Designing a minibinder for monoterpene epsilon-lactone hydrolase

The target is monoterpene epsilon-lactone hydrolase from Pseudomonadota, possibly a single domain of the enzyme.

Target sequence: MPAALVLRSPQVDLTESGDSFQVNQWVDLMLPLSLMANHRLYAAGADLRHPYLSPLFGDFDGFPPTFLQSGTRDVLLSNTVRLHRRLLDAGVQAELHVFEAMPHGGFGGAPEDEALAMEIGRFMHARLRL

The starting binder has 90 residues: SRTFRLRDRDPETGRIVDVFAREITPNGLTLDLTFSDGSRNFLEVWVDEDEDRVVIVQDSKRGPITLALLRFLLSPVFDEIIRRIIREFQ

Backbone model:
């Protein structure tokens, strides 16, 4: 069992049902407008809401401490904030870090990217004795 | 560049997992996971040398997070894989 998980802009729901997938489609320059063709190929005809394919709809009991990151311009923002709620409802220790104006994958060297790295470092240091 | 490769069985799904570890240091490594169903993931693993603890870092640019992946990462099989890699490069 790992001591913690760090999930950077996690994709945990292949249905594209979250609000941010529509709201951020024209401001997230790092991801395509829709990944649905890829999701259906991956699923091979299976139900995209099945927890095997979209763990957002699964069970999170016993998860280790989890760090979650997204940005206000990320199409996967809804994946992250909905996962955070599911983790909290399961009694998991979870931190949610959402950065102003950040698209999927970050800014590539801006102060916000440095702040994210510092917060990840703080979180990991609390779980590892380096 | 220090690398290591192994193949093991994922107990949650019965899938074969090909584990390609790279950038191996006393404090961590990167993993490229390829499962027999064709799915892939890429992880950073950070390691506590004194207490054998790990933190897993995943970025969705490297693939979606499935329940099968999460169950594998939280399994004793994954813990043993990490220990085998670390021992190989002690």
């Amino acid at each position: 069992m790992p001591a913690a998980l760090v999930l950077r802009s996690p994709q945990v729901d292949l249905t594209e049902s979250g609000d941010s997938f529509q709201v951020n489609q024209w401001v997230d320059l790092m991801l395509p407008l829709s990944l649905m063709a890829n999701h259906r190929l991956y699923a091979a005809g299976a139900d995209l809401r099945h927890p095997y394919l979209s763990p957002l709809f699964g069970d999170f009991d016993g998860f280790p401490p989890t760090f979650l990151q997204s940005g206000t311009r990320d199409v996967l923002l809804s994946n992250t904030v909905r996962l955070h709620r599911r983790l909290l409802d399961a009694g998991v220790q979870a931190e949610l870090h959402v950065f102003e104006a950040m698209p999927h994958g970050g800014f590539g060297g801006a102060p916000e990217d440095e702040a994210l790295a510092m917060e990840i470092g703080r979180f990991m240091h609390a779980r590892l004795r380096l | 560049s220090r690398t290591f490769r192994l193949r093991d069985r994922d107990p949650e799904t019965g899938r074969i997992v090909d584990v390609f570890a790279r950038e191996i240091t006393p404090n961590g490594l990167t993993l490229d996971l390829t499962f027999s169903d064709g799915s892939r993931n890429f992880l950073e693993v950070w390691v506590d040398e004194d207490e054998d603890r790990v933190v897993i870092v995943q970025d969705s640019k490297r693939g979606p997070i499935t329940l099968a992946l999460l169950r594998f990462l939280l399994s004793p099989v994954f813990d043993e894989i990490i220990r085998r890699i670390i021992r190989e490069f002690q």

The site comprises the target's N-terminal segment, including the strand from Ala4 to Arg8, helical residues such as Tyr42 and Met124, and loops around Tyr52, Phe63 and Arg129. All structures and binding effects here, however plausible, are computed rather than measured. Each variant mutates the binder and is compared with the reference, the best design so far.

1. Does the Arg62Glu variant bind more tightly or more loosely than the starting design? Result: Neither; it is predicted to bind about as well. Neither side chain makes steady contact with the target from this loop position, which may be why reversing the charge matters so little. The reference stays.

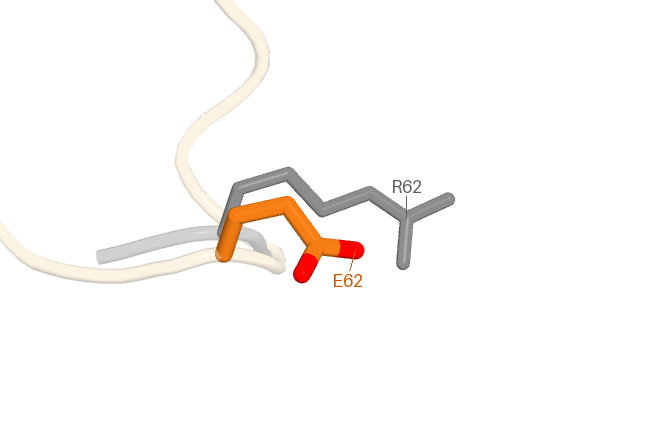
Arg62Glu, with the old side chain gray and the new one orange; target residues, blue in these close-ups, are too distant to appear. In every panel, a dashed line is a polar contact in that particular model; the discussion ignores those that don't recur across predictions.

2. If Asp48Arg, Gln58Ile and Pro64Phe were the only differences, would binding remain the same? Result: Yes, roughly, in the prediction. Phe64 extends its loop's packing to target Leu14, His39 and Tyr42, and Ile58 reaches target Leu7. However, Arg48 puts a positive charge beside target Arg129, so gains and costs may cancel. None is kept.

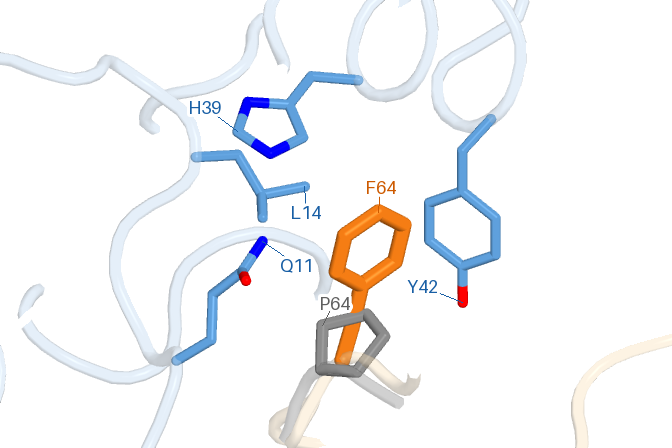
Pro64Phe with target Gln11, Leu14, His39 and Tyr42.

3. With Asp50Ser, Gln58Glu and Lys61Pro, would binding suffer? Result: No, predicted binding improves, and this variant becomes the reference. Glu58 replaces backbone hydrogen bonds to target Val6 and Arg8 with a salt bridge to Arg8. Pro61 gives up lysine's packing on target His104 and Gly105, while position 50 remains out of contact. The binder's pairing strand also slips by one residue, with Arg53 and Val54 taking over contacts from Val54 and Val55. The salt bridge plausibly helps, but its share cannot be separated.

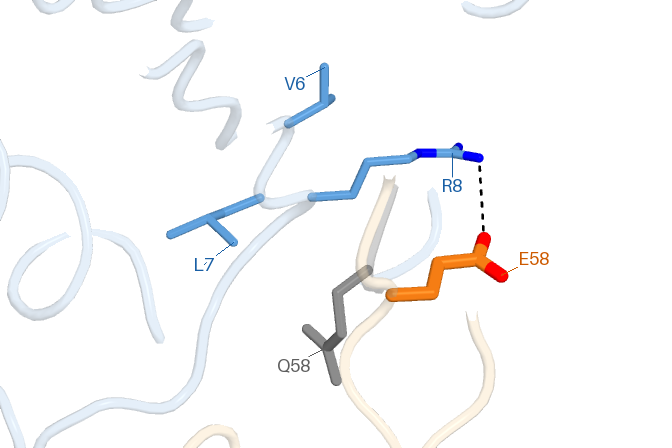
Gln58Glu with target Val6, Leu7 and Arg8.

4. Which way does affinity move with Pro64Val, Thr66Asp and Leu67Phe? Result: Predicted affinity essentially stays put. Phe67, in the binder's first helix, spreads onto target Gly58, Asp59 and Phe63, and Asp66 hydrogen-bonds to target Tyr42. Val64 loses target Gln11 and Leu14, perhaps offsetting those gains. The reference stays.

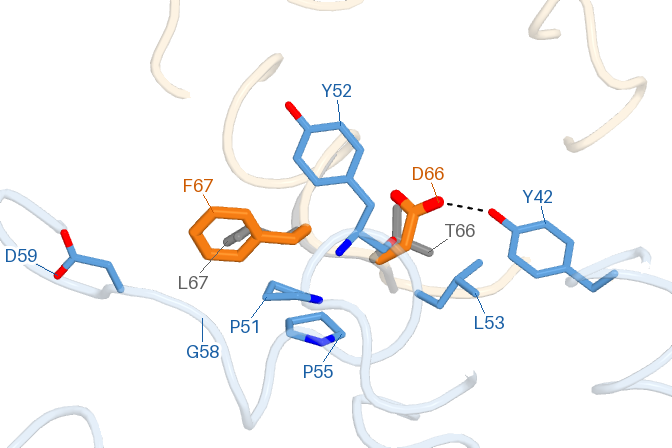
Leu67Phe and Thr66Asp with target Tyr42, Pro51, Tyr52 and Pro55.

5. Does the Arg53Tyr variant bind more tightly or more loosely? Result: More tightly, by prediction, and it becomes the reference. This strand residue keeps its backbone hydrogen bond to target Ala3 and now also packs against target Met1 and Pro2. A flat aromatic ring probably suits these nonpolar neighbours better than a flexible, charged chain.

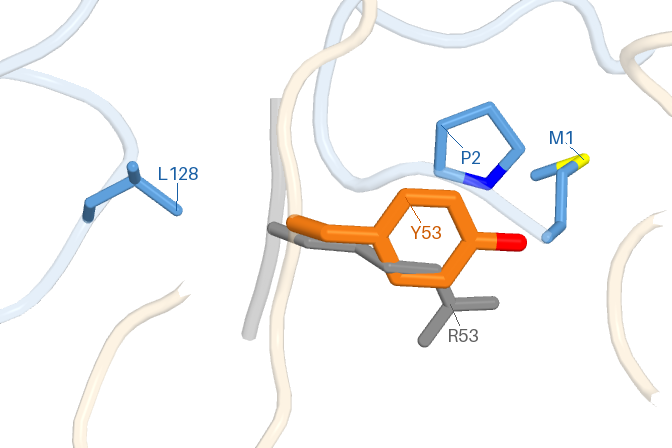
Arg53Tyr with target Met1, Pro2 and Leu128.

6. With Tyr53Glu, Ile65Val and Leu70Pro, would binding remain the same? Result: No, predicted binding falls sharply, and the variant is discarded. It cannot be placed reliably on the target, so its contacts are unknown. The mutations remove the ring at 53, shorten a side chain that touched target Leu7 and Pro10, and replace a leucine lying against target Leu7 and Phe63. Proline may also disrupt the binder's first helix.

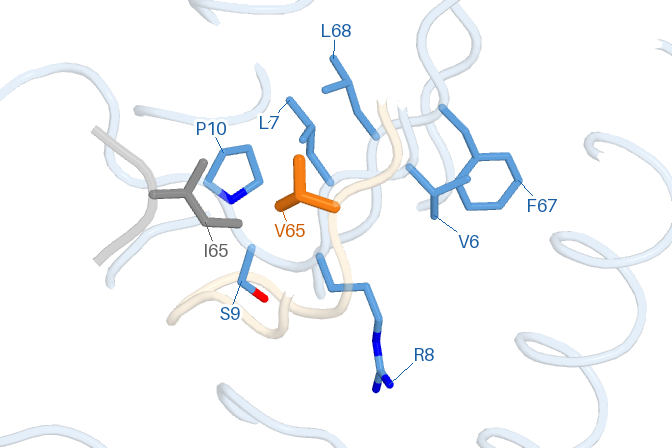
Ile65Val, laid onto the earlier design's pose, with target Leu7, Arg8, Ser9 and Pro10.

7. Would Asp48Glu, Ile56Leu and Leu70Gly harm binding? Result: Yes, severely in the prediction, so none is kept. The binder shifts position. Glu48 loses the packing and hydrogen bond to target Arg129, while Leu56 still touches target Val6 and Met124. Gly70, lacking a side chain, leaves target Leu7 and Phe63 uncovered and may loosen its helix. Any of the three could contribute.

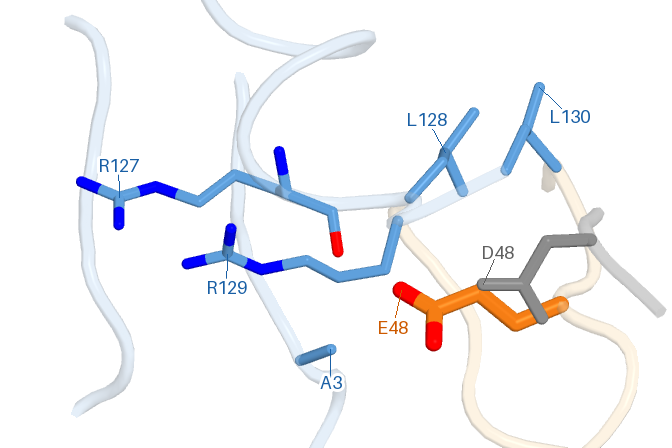
Asp48Glu with target Arg127, Leu128, Arg129 and Leu130.

8. Where does affinity go with Phe35Trp, Ser50Asp and Thr66Leu? Result: Upward, as modelled, making this the new reference. Asp50 turns a glancing contact into a salt bridge with target Arg129. Leu66 settles against target Leu14 and Leu53, a hydrophobic patch that threonine did not engage. Position 35 remains out of contact. Elsewhere, binder Glu12 and Arg15 gain hydrogen bonds to target Tyr52 and the Tyr42 backbone, respectively. Both charge pairing and nonpolar packing may help.

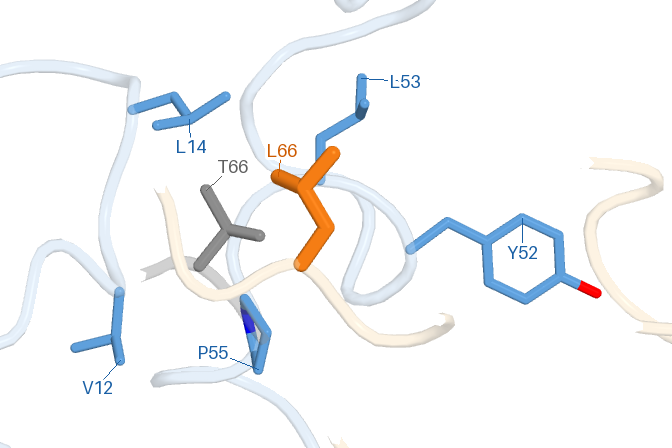
Thr66Leu with target Val12, Leu14, Tyr52 and Leu53.

9. Is binding tighter or looser with Glu12Asp, Val54Ile and Val55Met? Result: Looser, by prediction, so the reference stays. The larger strand residues keep their contacts, and Met55 adds target Leu5. Asp12 loses the hydrogen bond and packing to target Tyr52, perhaps because it is too short, although crowding along the strand could also matter.

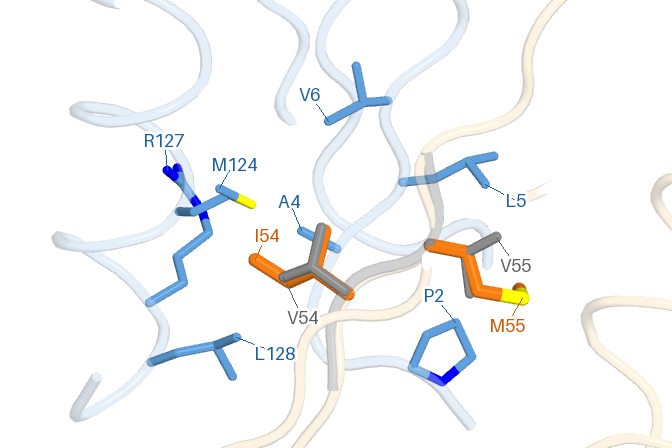
Val54Ile and Val55Met with target Pro2, Ala4, Leu5 and Met124.

10. With Asp37Asn, Glu49Asp and Val54Tyr, would binding remain the same? Result: No, it is expected to decrease, and none is kept. Asn37 still touches target Tyr42, while Asp49 loses only a faint contact with target Arg129. Tyr54 meets the same target residues as valine, Ala4, Met124 and Leu128, but may be too bulky there. Binder Asp48 also stops packing on target Arg129.

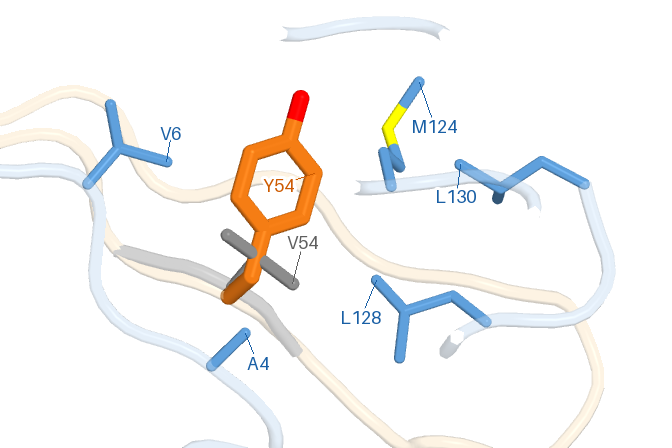
Val54Tyr with target Ala4, Val6, Met124 and Leu128.

11. Would binding suffer from Asp48Tyr, Glu49Ser and Tyr53Lys? Result: Yes, it is predicted to weaken, and the reference stays. Tyr48 reaches target Leu130 but gives up Arg129, which Ser49 also fails to touch. Lys53 retains its backbone bond but loses the packing on target Met1 and Pro2. The binder thus plausibly loosens its hold on both ends of the target chain.

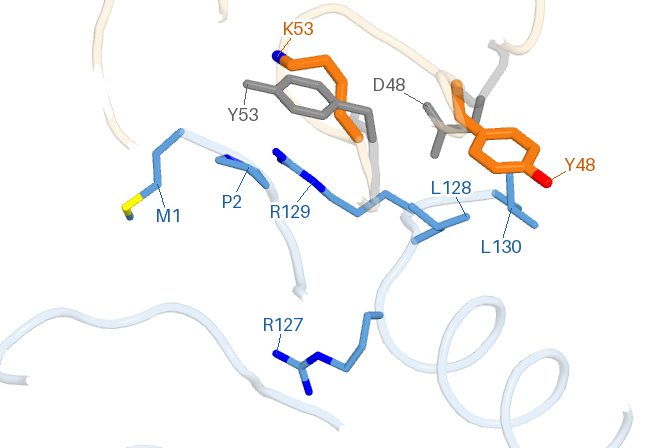
Tyr53Lys and Asp48Tyr with target Met1, Pro2, Leu128 and Arg129.

12. Which way does affinity move with Asp48Tyr alone? Result: Steeply downward in the prediction, and the mutation is dropped. Tyrosine still touches target Leu128 but loses the packing and backbone hydrogen bond to Arg129. A short acidic side chain seems to fit best beside that arginine. The contacts do not explain why this variant fares worse than the preceding triple.

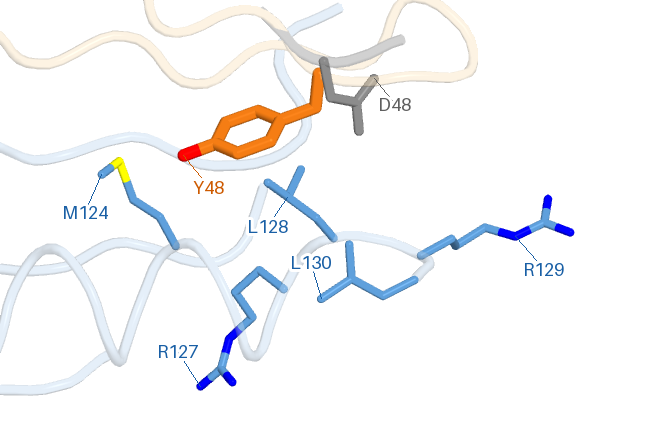
Asp48Tyr with target Met124, Leu128, Arg129 and Leu130.

13. Does Tyr53Arg tighten or loosen binding? Result: It loosens predicted binding, so tyrosine stays. The backbone bond to target Ala3 survives, but the packing on target Met1 and Pro2 disappears. This mirrors variant 5 and supports the inference that covering those residues is valuable.

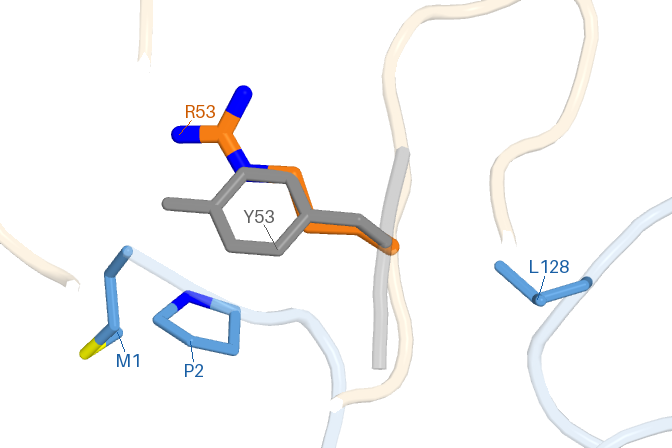
Tyr53Arg with target Met1, Pro2 and Leu128.

14. With Tyr53Val, Arg62Glu and Leu66Glu, would binding be unchanged? Result: No, computed binding decreases, and none is kept. Val53 is nonpolar but apparently too short to reach target Met1 and Pro2. Glu66 trades target Leu14 and Leu53 for packing on Tyr42 and Tyr52 and a hydrogen bond to Tyr42. Glu62, harmless earlier, makes no steady contact, so lost hydrophobic packing is the likelier cause.

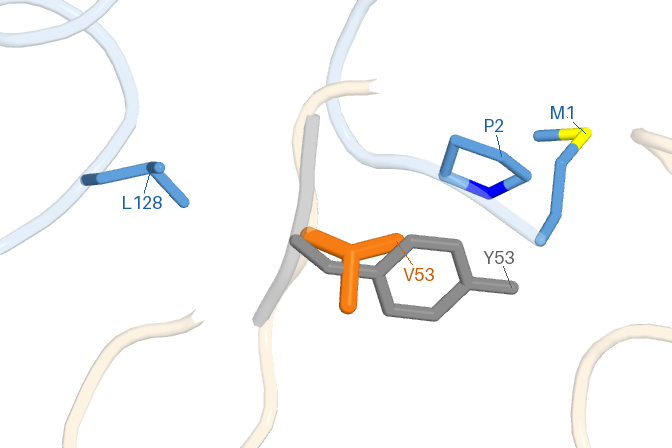
Tyr53Val with target Met1, Pro2 and Leu128.

15. Would Glu12Gln, Asp50Glu and Glu58Val harm binding? Result: Yes, predicted binding suffers greatly, and the reference stays. Gln12 lets go of target Tyr52, and Val58 cannot form the salt bridge to target Arg8. Glu50 touches target Arg129 but no longer forms a salt bridge, despite keeping its charge. Losing these polar anchors together probably explains the drop.

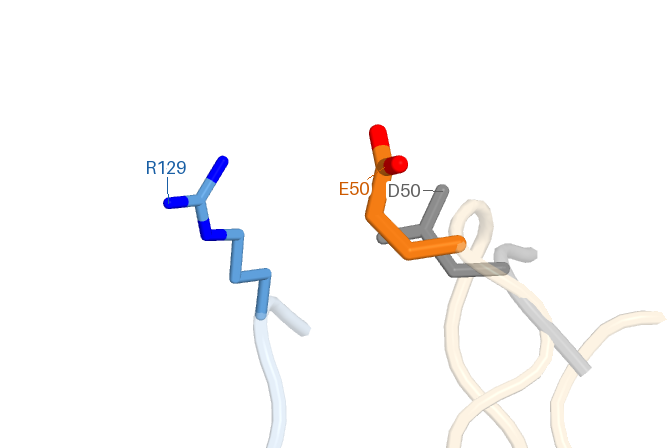
Asp50Glu with target Arg129.

16. Where does affinity go with Leu67Pro? Result: Downward, as modelled, so leucine stays. Proline packs against target Tyr52, Leu53 and Pro55, but the backbone hydrogen bond to Tyr52 is gone, and binder Leu66 leaves target Leu14. Proline has no backbone NH to donate, which likely outweighs its extra packing.

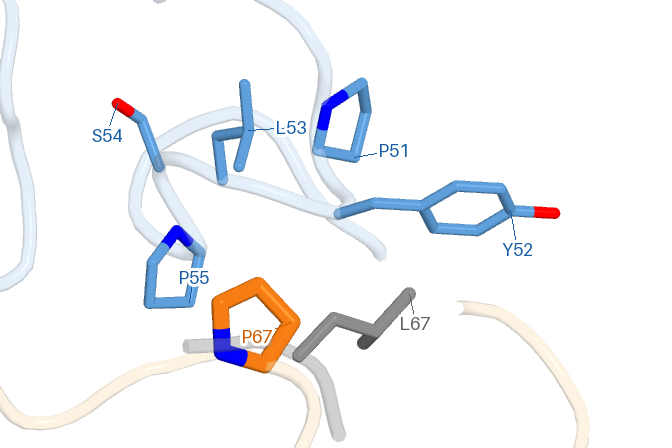
Leu67Pro with target Pro51, Tyr52, Leu53 and Pro55.

17. Is binding tighter or looser with Tyr53Leu, Asp59Ser and Leu67Gln? Result: Neither; the prediction is about level, and the reference stays. Leu53 loses target Met1 but still covers Pro2. Ser59 exchanges a hydrogen bond to target Gly105 for a backbone bond to target Arg8. Gln67 preserves both the packing and the backbone bond to target Tyr52. Keeping most of these contacts may be enough.

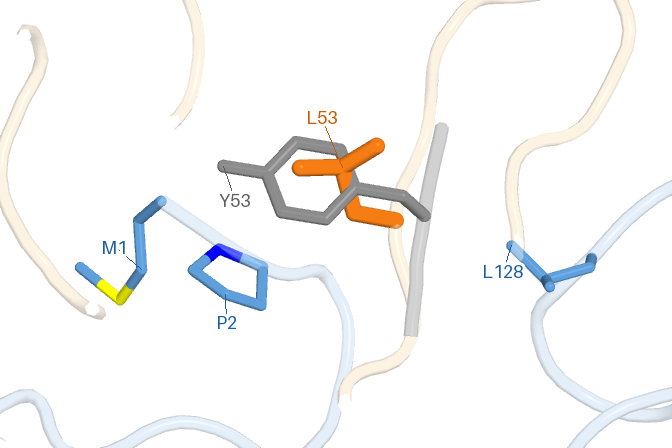
Tyr53Leu with target Met1, Pro2 and Leu128.

18. With Ile56Leu, Ser60Arg and Leu73Ile, would binding remain the same? Result: No, it is predicted to fall a long way, and none is kept. Leu56 retains target Val6 but swaps Arg8 for Met124, and binder Val57 loses its backbone bond to target Arg8. Positions 60 and 73 only graze the target before and after. Leucine favors strands less than isoleucine and also appears in variant 7, making it a suspect, though it is never tested alone.

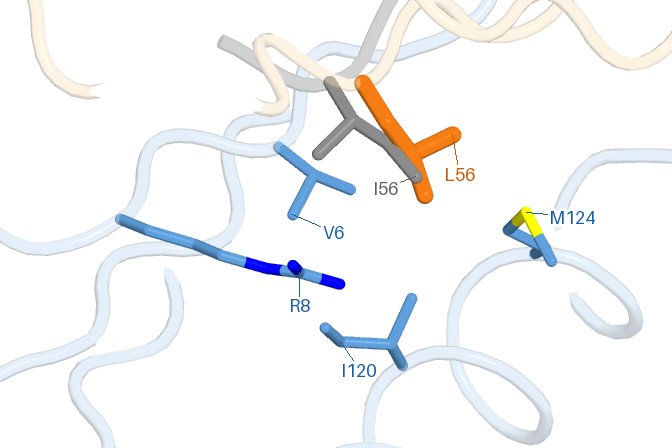
Ile56Leu with target Val6, Arg8, Ile120 and Met124.

19. Would binding suffer from Asp37Ala? Result: Yes, it is expected to weaken, so aspartate stays. Alanine no longer reaches target Tyr42, and binder Glu12 and Thr13 lose target Tyr52. The loop residue at 37 may therefore help seat this whole side of the binder.

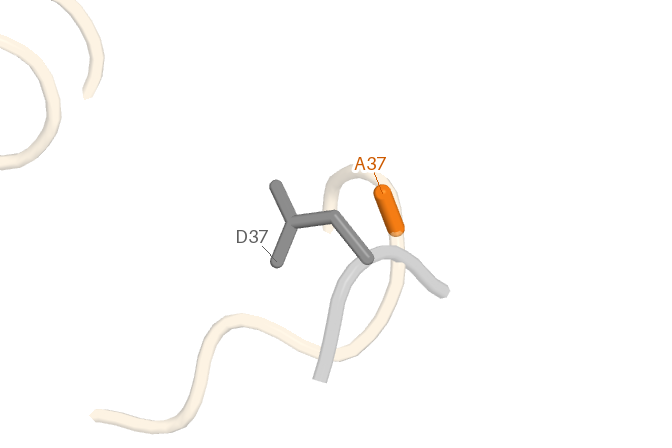
Asp37Ala, with the old binder laid onto the new pose and no target residue near enough to draw.

The best design overall is variant 8, which carries Phe35Trp, Arg53Tyr, Gln58Glu, Lys61Pro and Thr66Leu. Its predicted binding is far better than the starting design's, and its interface is modelled with confidence.

Final sequence: SRTFRLRDRDPETGRIVDVFAREITPNGLTLDLTWSDGSRNFLEVWVDEDEDYVVIVEDSPRGPILLALLRFLLSPVFDEIIRRIIREFQ

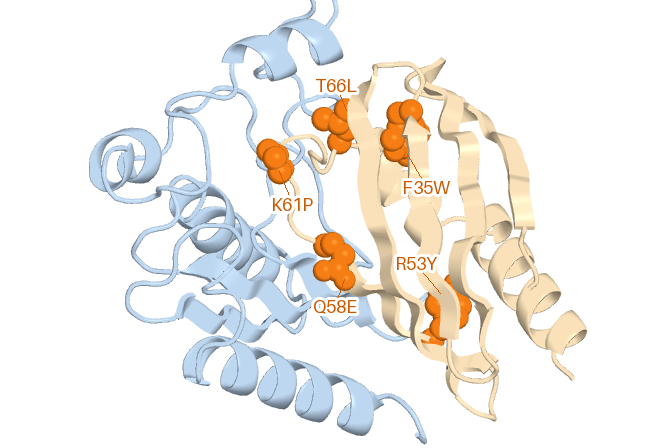
The final complex, with the target pale blue, the binder pale orange and side chains that differ from the start as orange spheres.

The predictions favor a binder strand, residues 53 to 57, paired with the target's backbone from Ala3 to Arg8. Position 53 prefers tyrosine against target Met1 and Pro2, with leucine tolerated in one combination. Positions 54 to 57 do well with their existing valines and isoleucine.

Acidic binder residues are favored at either end of this strand: Asp48 and Asp50 beside target Arg129, and Glu58 beside target Arg8. Binder Glu12 and Asp37 engage target Tyr52 and Tyr42, respectively, and side-chain length appears to matter as well as charge. Nonpolar binder residues Ile65, Leu66, Leu70 and Leu74 cover the surface formed by target Leu7, Leu14, Leu53 and Phe63, while position 67 needs its backbone free to bond with target Tyr52.

The clearest things to avoid, as predicted from single mutations, are tyrosine at 48, arginine at 53, proline at 67 and alanine at 37. Combined mutations also caution against leucine at 56 and proline or glycine at 70.